Designing a minibinder against Gordonia hemerythrin

The binder covered a largely helical patch on hemerythrin from Gordonia, formed by two stretches that lie far apart in sequence. The patch offered aromatic and aliphatic side chains alongside threonines and acidic aspartates. All structures and outcomes here were computed rather than measured, so the effects on binding may be mistaken.

Target sequence, possibly one domain of the protein: MPLLRDYTAEHERAVNLGGDAVRALDADDRDTARRLADRLVIELRSHWRGEEDGLFAQLLDTDRDLFAGYIDPLIAEHRELDAFLTSMDLSDPADRDRFRREVDGLHRHIAKEEDALFPASVTTLDGDQWDAAIAAWEHAHPGEKLLDHGV

Starting binder, 63 residues: MSTRKKTKRELLKEIQELIEEIENGNDDKRFELKQALRMFMKFSDFSSDEKEVAREAYKLILQ

Backbone model:
Amino acid sequence: MPLLRDYTAEHERAVNLGGDAVRALDADDRDTARRLADRLVIELRSHWRGEEDGLFAQLLDTDRDLFAGYIDPLIAEHRELDAFLTSMDLSDPADRDRFRREVDGLHRHIAKEEDALFPASVTTLDGDQWDAAIAAWEHAHPGEKLLDHGV
Amino acid sequence: MSTRKKTKRELLKEIQELIEEIENGNDDKRFELKQALRMFMKFSDFSSDEKEVAREAYKLILQ
Repeated sequence: MPLLRDYTAEHERAVNLGGDAVRALDADDRDTARRLADRLVIELRSHWRGEEDGLFAQLLDTDRDLFAGYIDPLIAEHRELDAFLTSMDLSDPADRDRFRREVDGLHRHIAKEEDALFPASVTTLDGDQWDAAIAAWEHAHPGEKLLDHGV
Repeated sequence: MSTRKKTKRELLKEIQELIEEIENGNDDKRFELKQALRMFMKFSDFSSDEKEVAREAYKLILQ
């Protein structure tokens, strides 16, 4: 499924950026960690906008009773991480500790999306809904195109 | 020896069996159900019956 490949690639980049930022903190290089975290939040914002306005919106419009209890906490996690990454002060050891926990928790957040929600979307959405989700992704990523890899 | 990939029909039957096992208390099968659904999602053109089976599976996964 084309759009789901793009979301997955975004997940991989986010995990890599977060991991690199934590490694910089472990080496006491807070300036590098700050810079990588800034890149991470930029990547995540485009990703979250595409997901929330696209796939999540289409699933909720189709079957709110099935999906809201699963999707609403994911959106809350997006808001909480955005707020933390934007306001954190890496000179504060509590913020460094929390950043490590947030990066570690990103794997569990992604697993909720990839292991259950993405498969559910394939058997729930129709072609018009996929087109709407793709358009939302393109709006969130101006000037970019989906990965158009066939076989 | 054949390395044939499972058909959509075979995966559907597997999904139905896993749903029954989980409903009978075998929570160990949730990982297998997730994997079967991931493979099932690679197909297209799902019938109403296939969508309903998948929806029953999602009720177990998305709780």

The starting design could not be placed on the target with confidence. It served as the first running best, and each step was made on the running best and compared with it.

1. Lys34Leu, in the binder's second helix, weakened the modelled interaction. A flexible, positively charged side chain became a branched hydrophobic one, but neither version had a reliable pose, so contacts could not explain the result. The change was dropped.

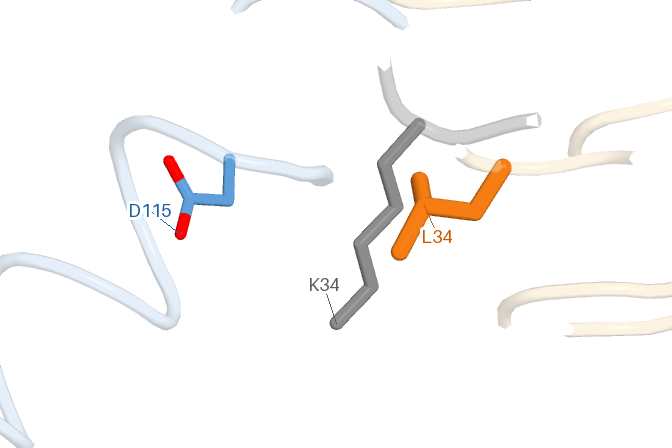
Lys34Leu near target Asp115, with the old side chain in gray, the new one in orange and the target's residues in blue. In every panel, a dashed line is a polar contact in that particular model; only those that persist from model to model count as bonds in the text.

2. Lys51Tyr + Tyr58Asn, both in the third helix, also gave a weaker modelled interaction. The pair traded a charge for a ring at one position and a ring for a small amide at the other. Placement remained uncertain, leaving no basis for blaming either change, and the starting design stayed.

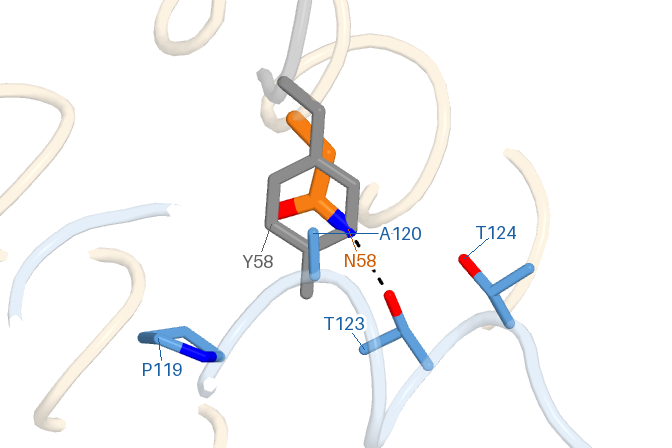
Tyr58Asn with target Pro119, Ala120, Thr123 and Thr124.

3. With Leu37Ile + Met41Ser in the second helix, the modelled interaction became much stronger. The binder now had a defined pose, with Ser41 resting against target Pro119 and Ile37 making no consistent target contact. The small serine may have let the helix approach more closely, while isoleucine may have altered the binder's internal packing. Neither was tested alone, so they shared the credit and went forward together as the running best.

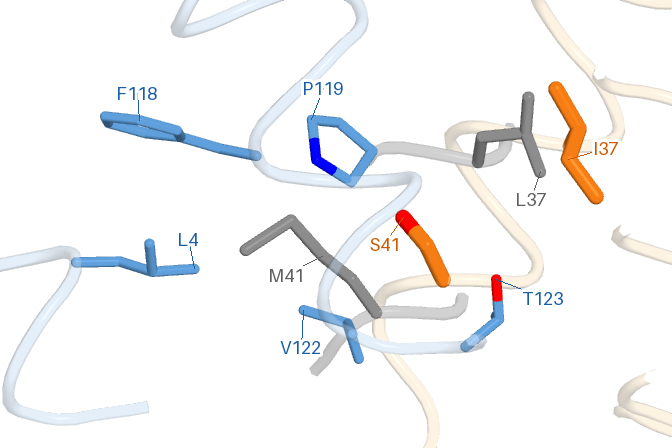
Met41Ser and Leu37Ile with target Leu4, Phe118, Pro119, Val122 and Thr123.

4. Arg38Lys, in the second helix, left the modelled interaction about the same. The arginine had lain against target Asp115, and the lysine formed a salt bridge with it. Elsewhere, binder Lys51 lost its salt bridge to target Asp126. Either positive side chain seemed acceptable beside Asp115, and the running best kept arginine.

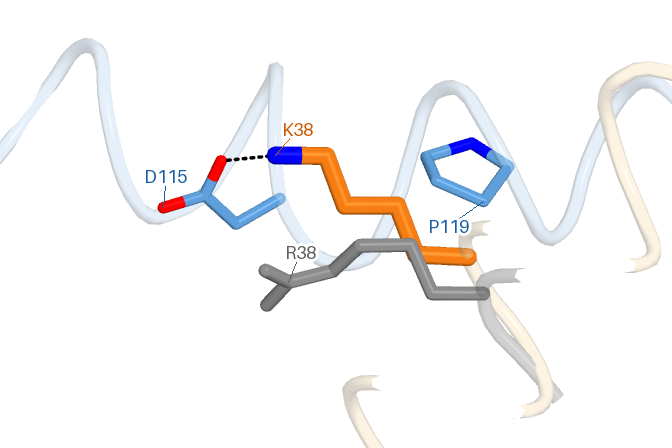
Arg38Lys with target Asp115 and Pro119.

5. Leu62Lys, in the loop at the binder's C-terminal end, made the modelled interaction much weaker. The leucine had nestled against target Leu66, Phe67 and Tyr70, whereas the lysine variant had no dependable pose. Those hydrophobic and aromatic side chains probably made a poor home for a charged group. Leucine stayed.

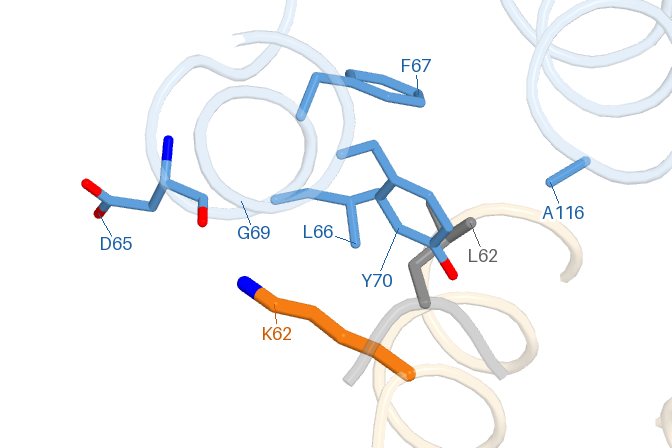
Leu62Lys with target Leu66, Phe67, Tyr70 and neighboring residues.

6. After Lys51Val + Arg55Lys in the third helix, the modelled interaction was far weaker. Binder Lys51 had formed a salt bridge with target Asp126, and binder Arg55 with target Asp63. Val51 only grazed target Thr123, and Lys55 found no lasting partner, perhaps lacking arginine's reach. Binder Tyr58 gained a hydrogen bond to the backbone of target Pro119, but the pair was discarded. Since the Lys51 bridge had vanished harmlessly in step 4, Arg55 was the likelier loss, though this step did not isolate it.

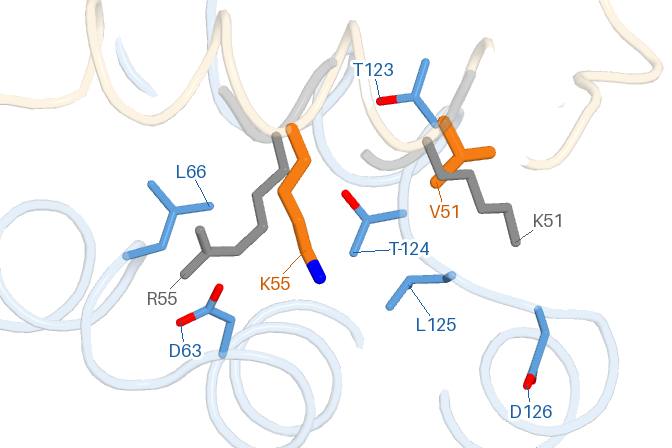
Lys51Val and Arg55Lys with target Asp63, Leu66, Thr123 and Asp126.

7. Leu62Ile, in the terminal loop, produced a weaker modelled interaction. Isoleucine still met target Leu66, Phe67 and Tyr70, but binder Tyr58 lost contact with Leu66, and binder Lys51 lost its bridge to target Asp126. Branching closer to the backbone may have shifted the neighboring helix, which suggested that shape mattered here as well as hydrophobicity. The change was not kept.

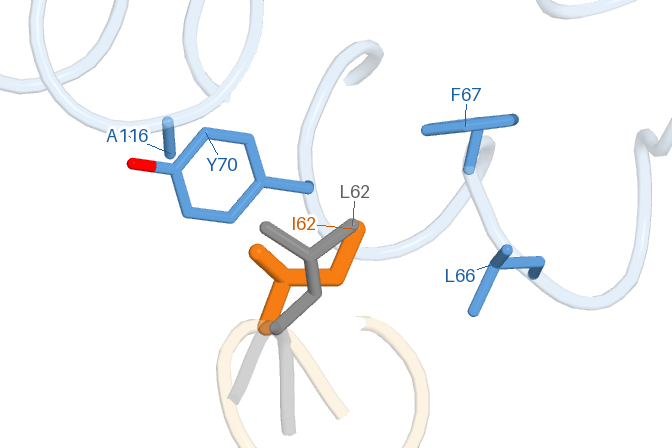
Leu62Ile with target Leu66, Phe67, Tyr70 and Ala116.

8. Ala54Met + Leu62Ala, in the third helix and terminal loop, weakened the modelled interaction sharply. Met54 lay against target Thr123 as the alanine had, and binder Ser41 picked up target Val122. Ala62, however, reached only target Tyr70, giving up Leu66 and Phe67. That lost hydrophobic packing was a plausible cause, although the bulkier methionine could also have contributed. Both were set aside.

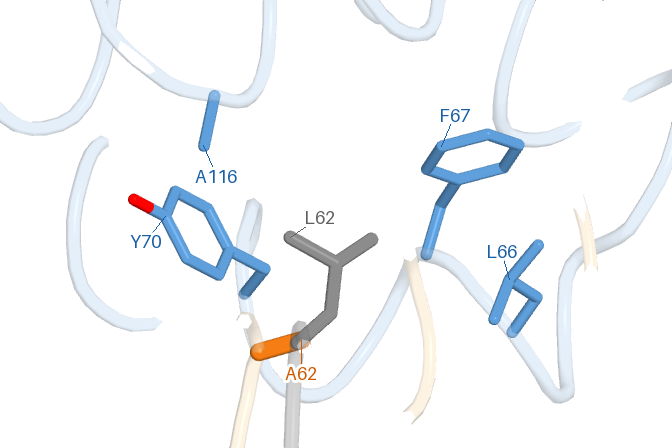
Leu62Ala with target Leu66, Phe67, Tyr70 and Ala116.

9. Lys59Tyr, in the third helix, made no real difference to the modelled interaction. Tyrosine preserved the lysine's packing on target Leu66 and added a hydrogen bond to target Asp63, while the bridge from binder Lys51 to target Asp126 disappeared. An extra hydrogen bond thus brought no net benefit, possibly because it had to compete with water. The running best was unchanged.

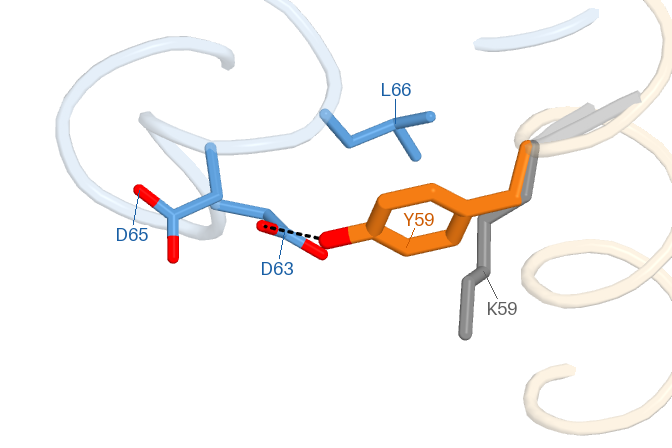
Lys59Tyr with target Asp63, Asp65 and Leu66.

10. Phe46Asp, in the loop between the second and third helices, left the modelled interaction much weaker. The phenylalanine ring had sat against target Thr123, which the aspartate hardly reached, and binder Lys51 again lost target Asp126. A short, charged side chain presumably could not replace the ring's broad nonpolar surface, and phenylalanine was retained.

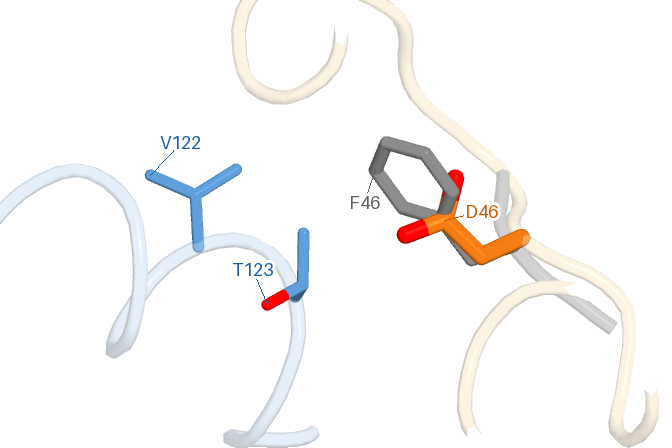
Phe46Asp with target Val122 and Thr123.

11. The modelled interaction became much weaker with Ala54Gly + Tyr58Phe, both in the third helix. Without alanine's methyl group, position 54 scarcely met target Thr123. Phe58 kept the tyrosine's contacts with target Pro119 and Ala120 but lost Leu66, while binder Lys51 settled against Thr123. Glycine may also have loosened the helix, but the two effects could not be separated, and neither change was kept.

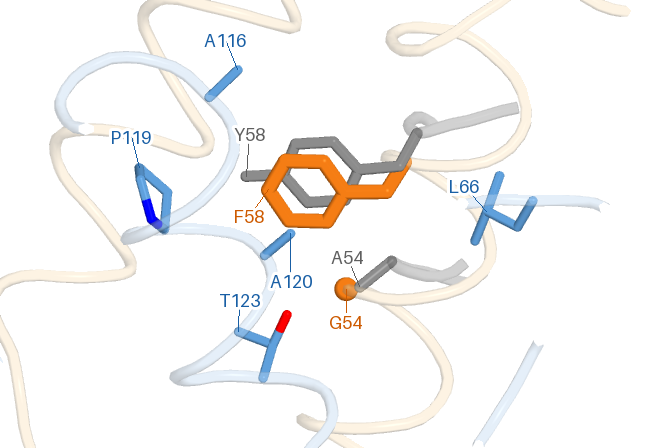
Tyr58Phe and Ala54Gly with target Leu66, Pro119, Ala120 and Thr123.

12. Arg38Gln + Phe46Leu, in the second helix and the following loop, greatly weakened the modelled interaction. Gln38 stayed against target Asp115 and added a hydrogen bond to its backbone. Leu46 only brushed target Thr123, binder Phe40 lost that threonine too, and the bridge from binder Lys51 to target Asp126 broke. The contacts pointed toward lost packing around Thr123, and the pair was dropped.

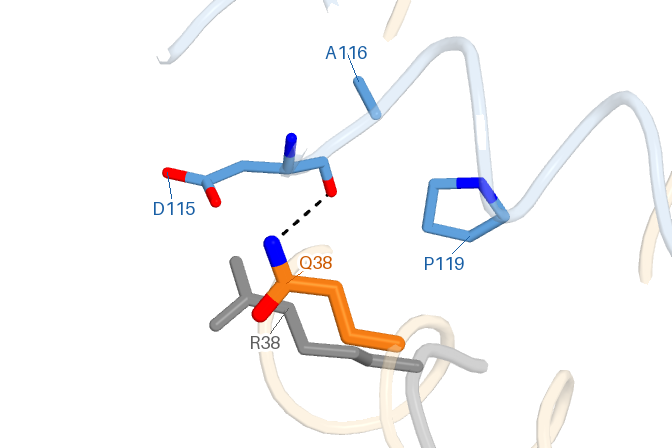
Arg38Gln with target Asp115, Ala116 and Pro119.

13. Phe46Leu alone also made the modelled interaction much weaker, so this loop change was enough to account for step 12. Again Leu46 hardly reached target Thr123, binder Phe40 came away from it, and binder Lys51 lost target Asp126. Binder Tyr58 gained a hydrogen bond to the backbone of target Pro119 but left Leu66. With both aspartate and leucine faring poorly, the ring's size and flat shape appeared important, and it stayed.

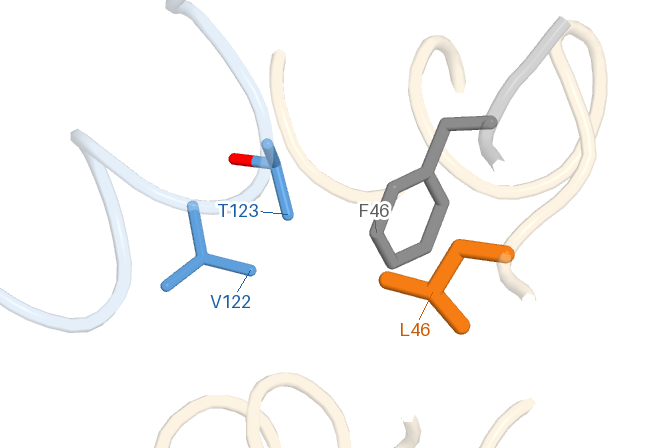
Phe46Leu with target Val122 and Thr123.

14. Ala54Gln + Lys59Glu, in the third helix, resulted in a far weaker modelled interaction. Binder Ala54 had touched target Thr123 and binder Lys59 had touched target Leu66, but the variant could not be positioned reliably. Glutamine may have crowded the threonine, or glutamate may have been repelled by target Asp63. Neither explanation was tested separately, and the running best stood.

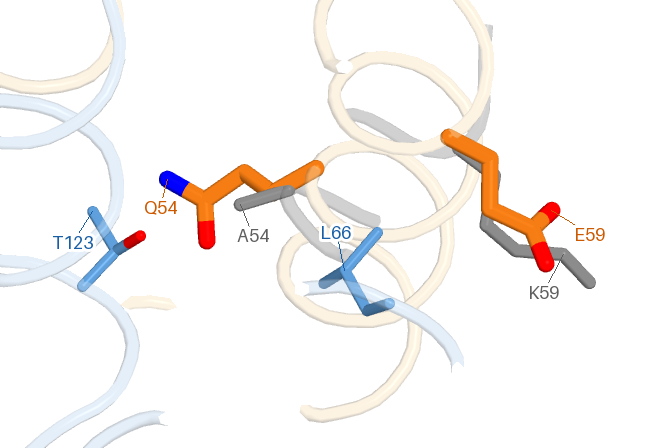
Ala54Gln and Lys59Glu with target Leu66 and Thr123.

15. With Arg38Lys + Phe43Val, in the second helix and the loop after it, the modelled interaction got weaker. As in step 4, Lys38 bridged to target Asp115 and binder Lys51 lost target Asp126. Val43 gave up the phenylalanine's faint contact with target Val122, while binder Leu62 gained target Ala116. Because Arg38Lys had been neutral alone, Phe43Val was the probable cause, though so faint a contact explained little. Neither went forward.

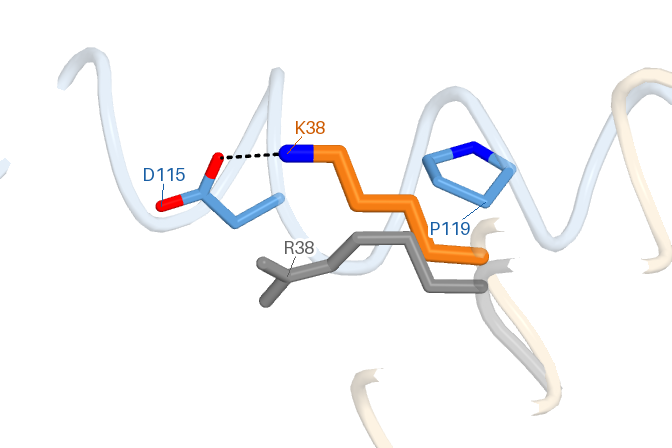
Arg38Lys with target Asp115 and Pro119.

16. Tyr58Leu, in the third helix, strengthened the modelled interaction. Leucine kept the tyrosine's packing on target Leu66 and Ala120 and let go of Pro119. Binder Ser41 gained target Val122, while binder Lys51 lost its bridge to target Asp126. A more compact hydrophobic side chain may have let the surfaces settle together better. This design became the running best, with Ile37 and Ser41 carried along.

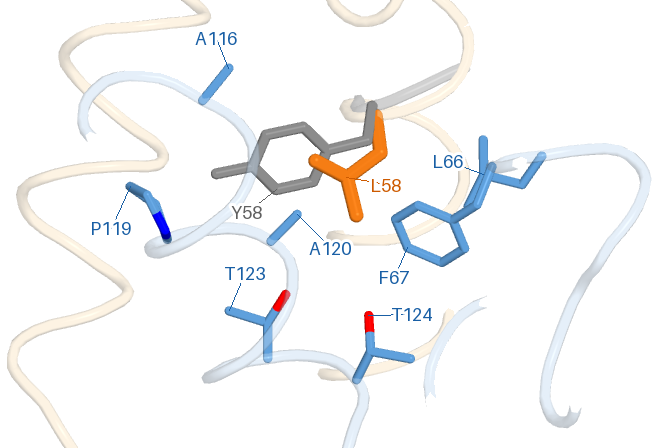
Tyr58Leu with target Leu66, Phe67, Pro119, Ala120 and neighboring residues.

17. Lys34Ala, in the second helix, left the modelled interaction essentially unchanged. The lysine had rested on target Asp115, whereas alanine had no persistent contact. Binder Arg38 gained a hydrogen bond to the backbone of that aspartate, which may have compensated. The lysine's contact appeared dispensable, but without a gain the running best was retained.

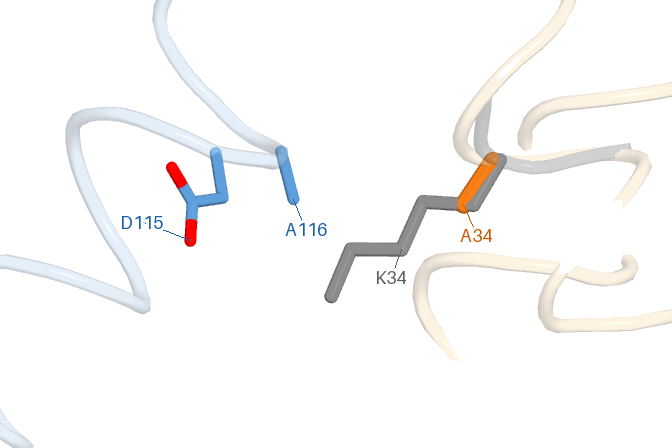
Lys34Ala with target Asp115 and Ala116.

18. Arg55Tyr + Leu62Arg, in the third helix and terminal loop, made the modelled interaction far weaker. Tyr55 replaced the salt bridge to target Asp63 with a hydrogen bond and packed against both Asp63 and Leu66. Arg62 still met target Leu66 and Tyr70 but lost Phe67. Giving up an ion pair and placing a charge on hydrophobic surface could each have hurt, the latter echoing step 5. Both changes were discarded.

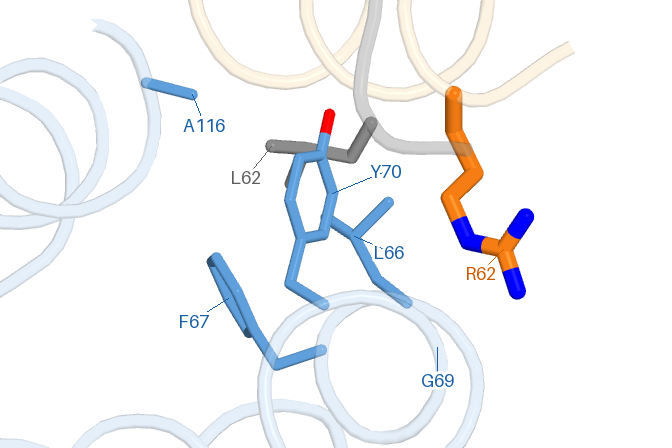
Leu62Arg with target Leu66, Phe67, Tyr70 and neighboring residues.

The best design overall came from step 16 and carried Leu37Ile + Met41Ser + Tyr58Leu. Its modelled interaction was much stronger than the starting design's, and its interface was predicted with confidence.

Final binder: MSTRKKTKRELLKEIQELIEEIENGNDDKRFELKQAIRMFSKFSDFSSDEKEVAREALKLILQ

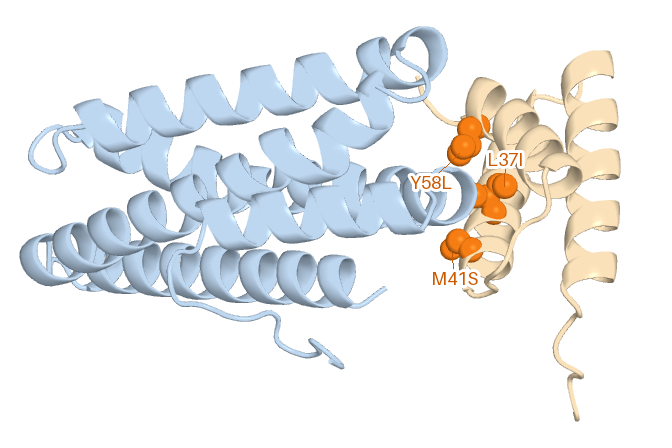
The whole final complex, with the target in pale blue, the binder in pale orange and side chains that differ from the start as orange spheres.

For this target, the predictions favored well-fitted nonpolar packing in two areas. Around target Leu66, they favored leucine at binder position 62, reaching Phe67 and Tyr70, and leucine at 58, reaching Ala120. Around target Thr123, they favored phenylalanine at binder position 46, supported by Phe40 and Ala54, although alanine's replacements were only tried in pairs. The small binder Ser41, introduced together with Ile37, lay against target Pro119 and Val122.

Positive side chains suited the target's aspartates in the models, with arginine or lysine at binder position 38 facing Asp115 and arginine at 55 facing Asp63. The bridge from binder Lys51 to target Asp126 appeared expendable, and positions 34 and 59 allowed some variation. The predictions argued against charge or altered branching at 62, against smaller side chains at 46 and probably 43, and against trading well-fitted packing for an extra hydrogen bond.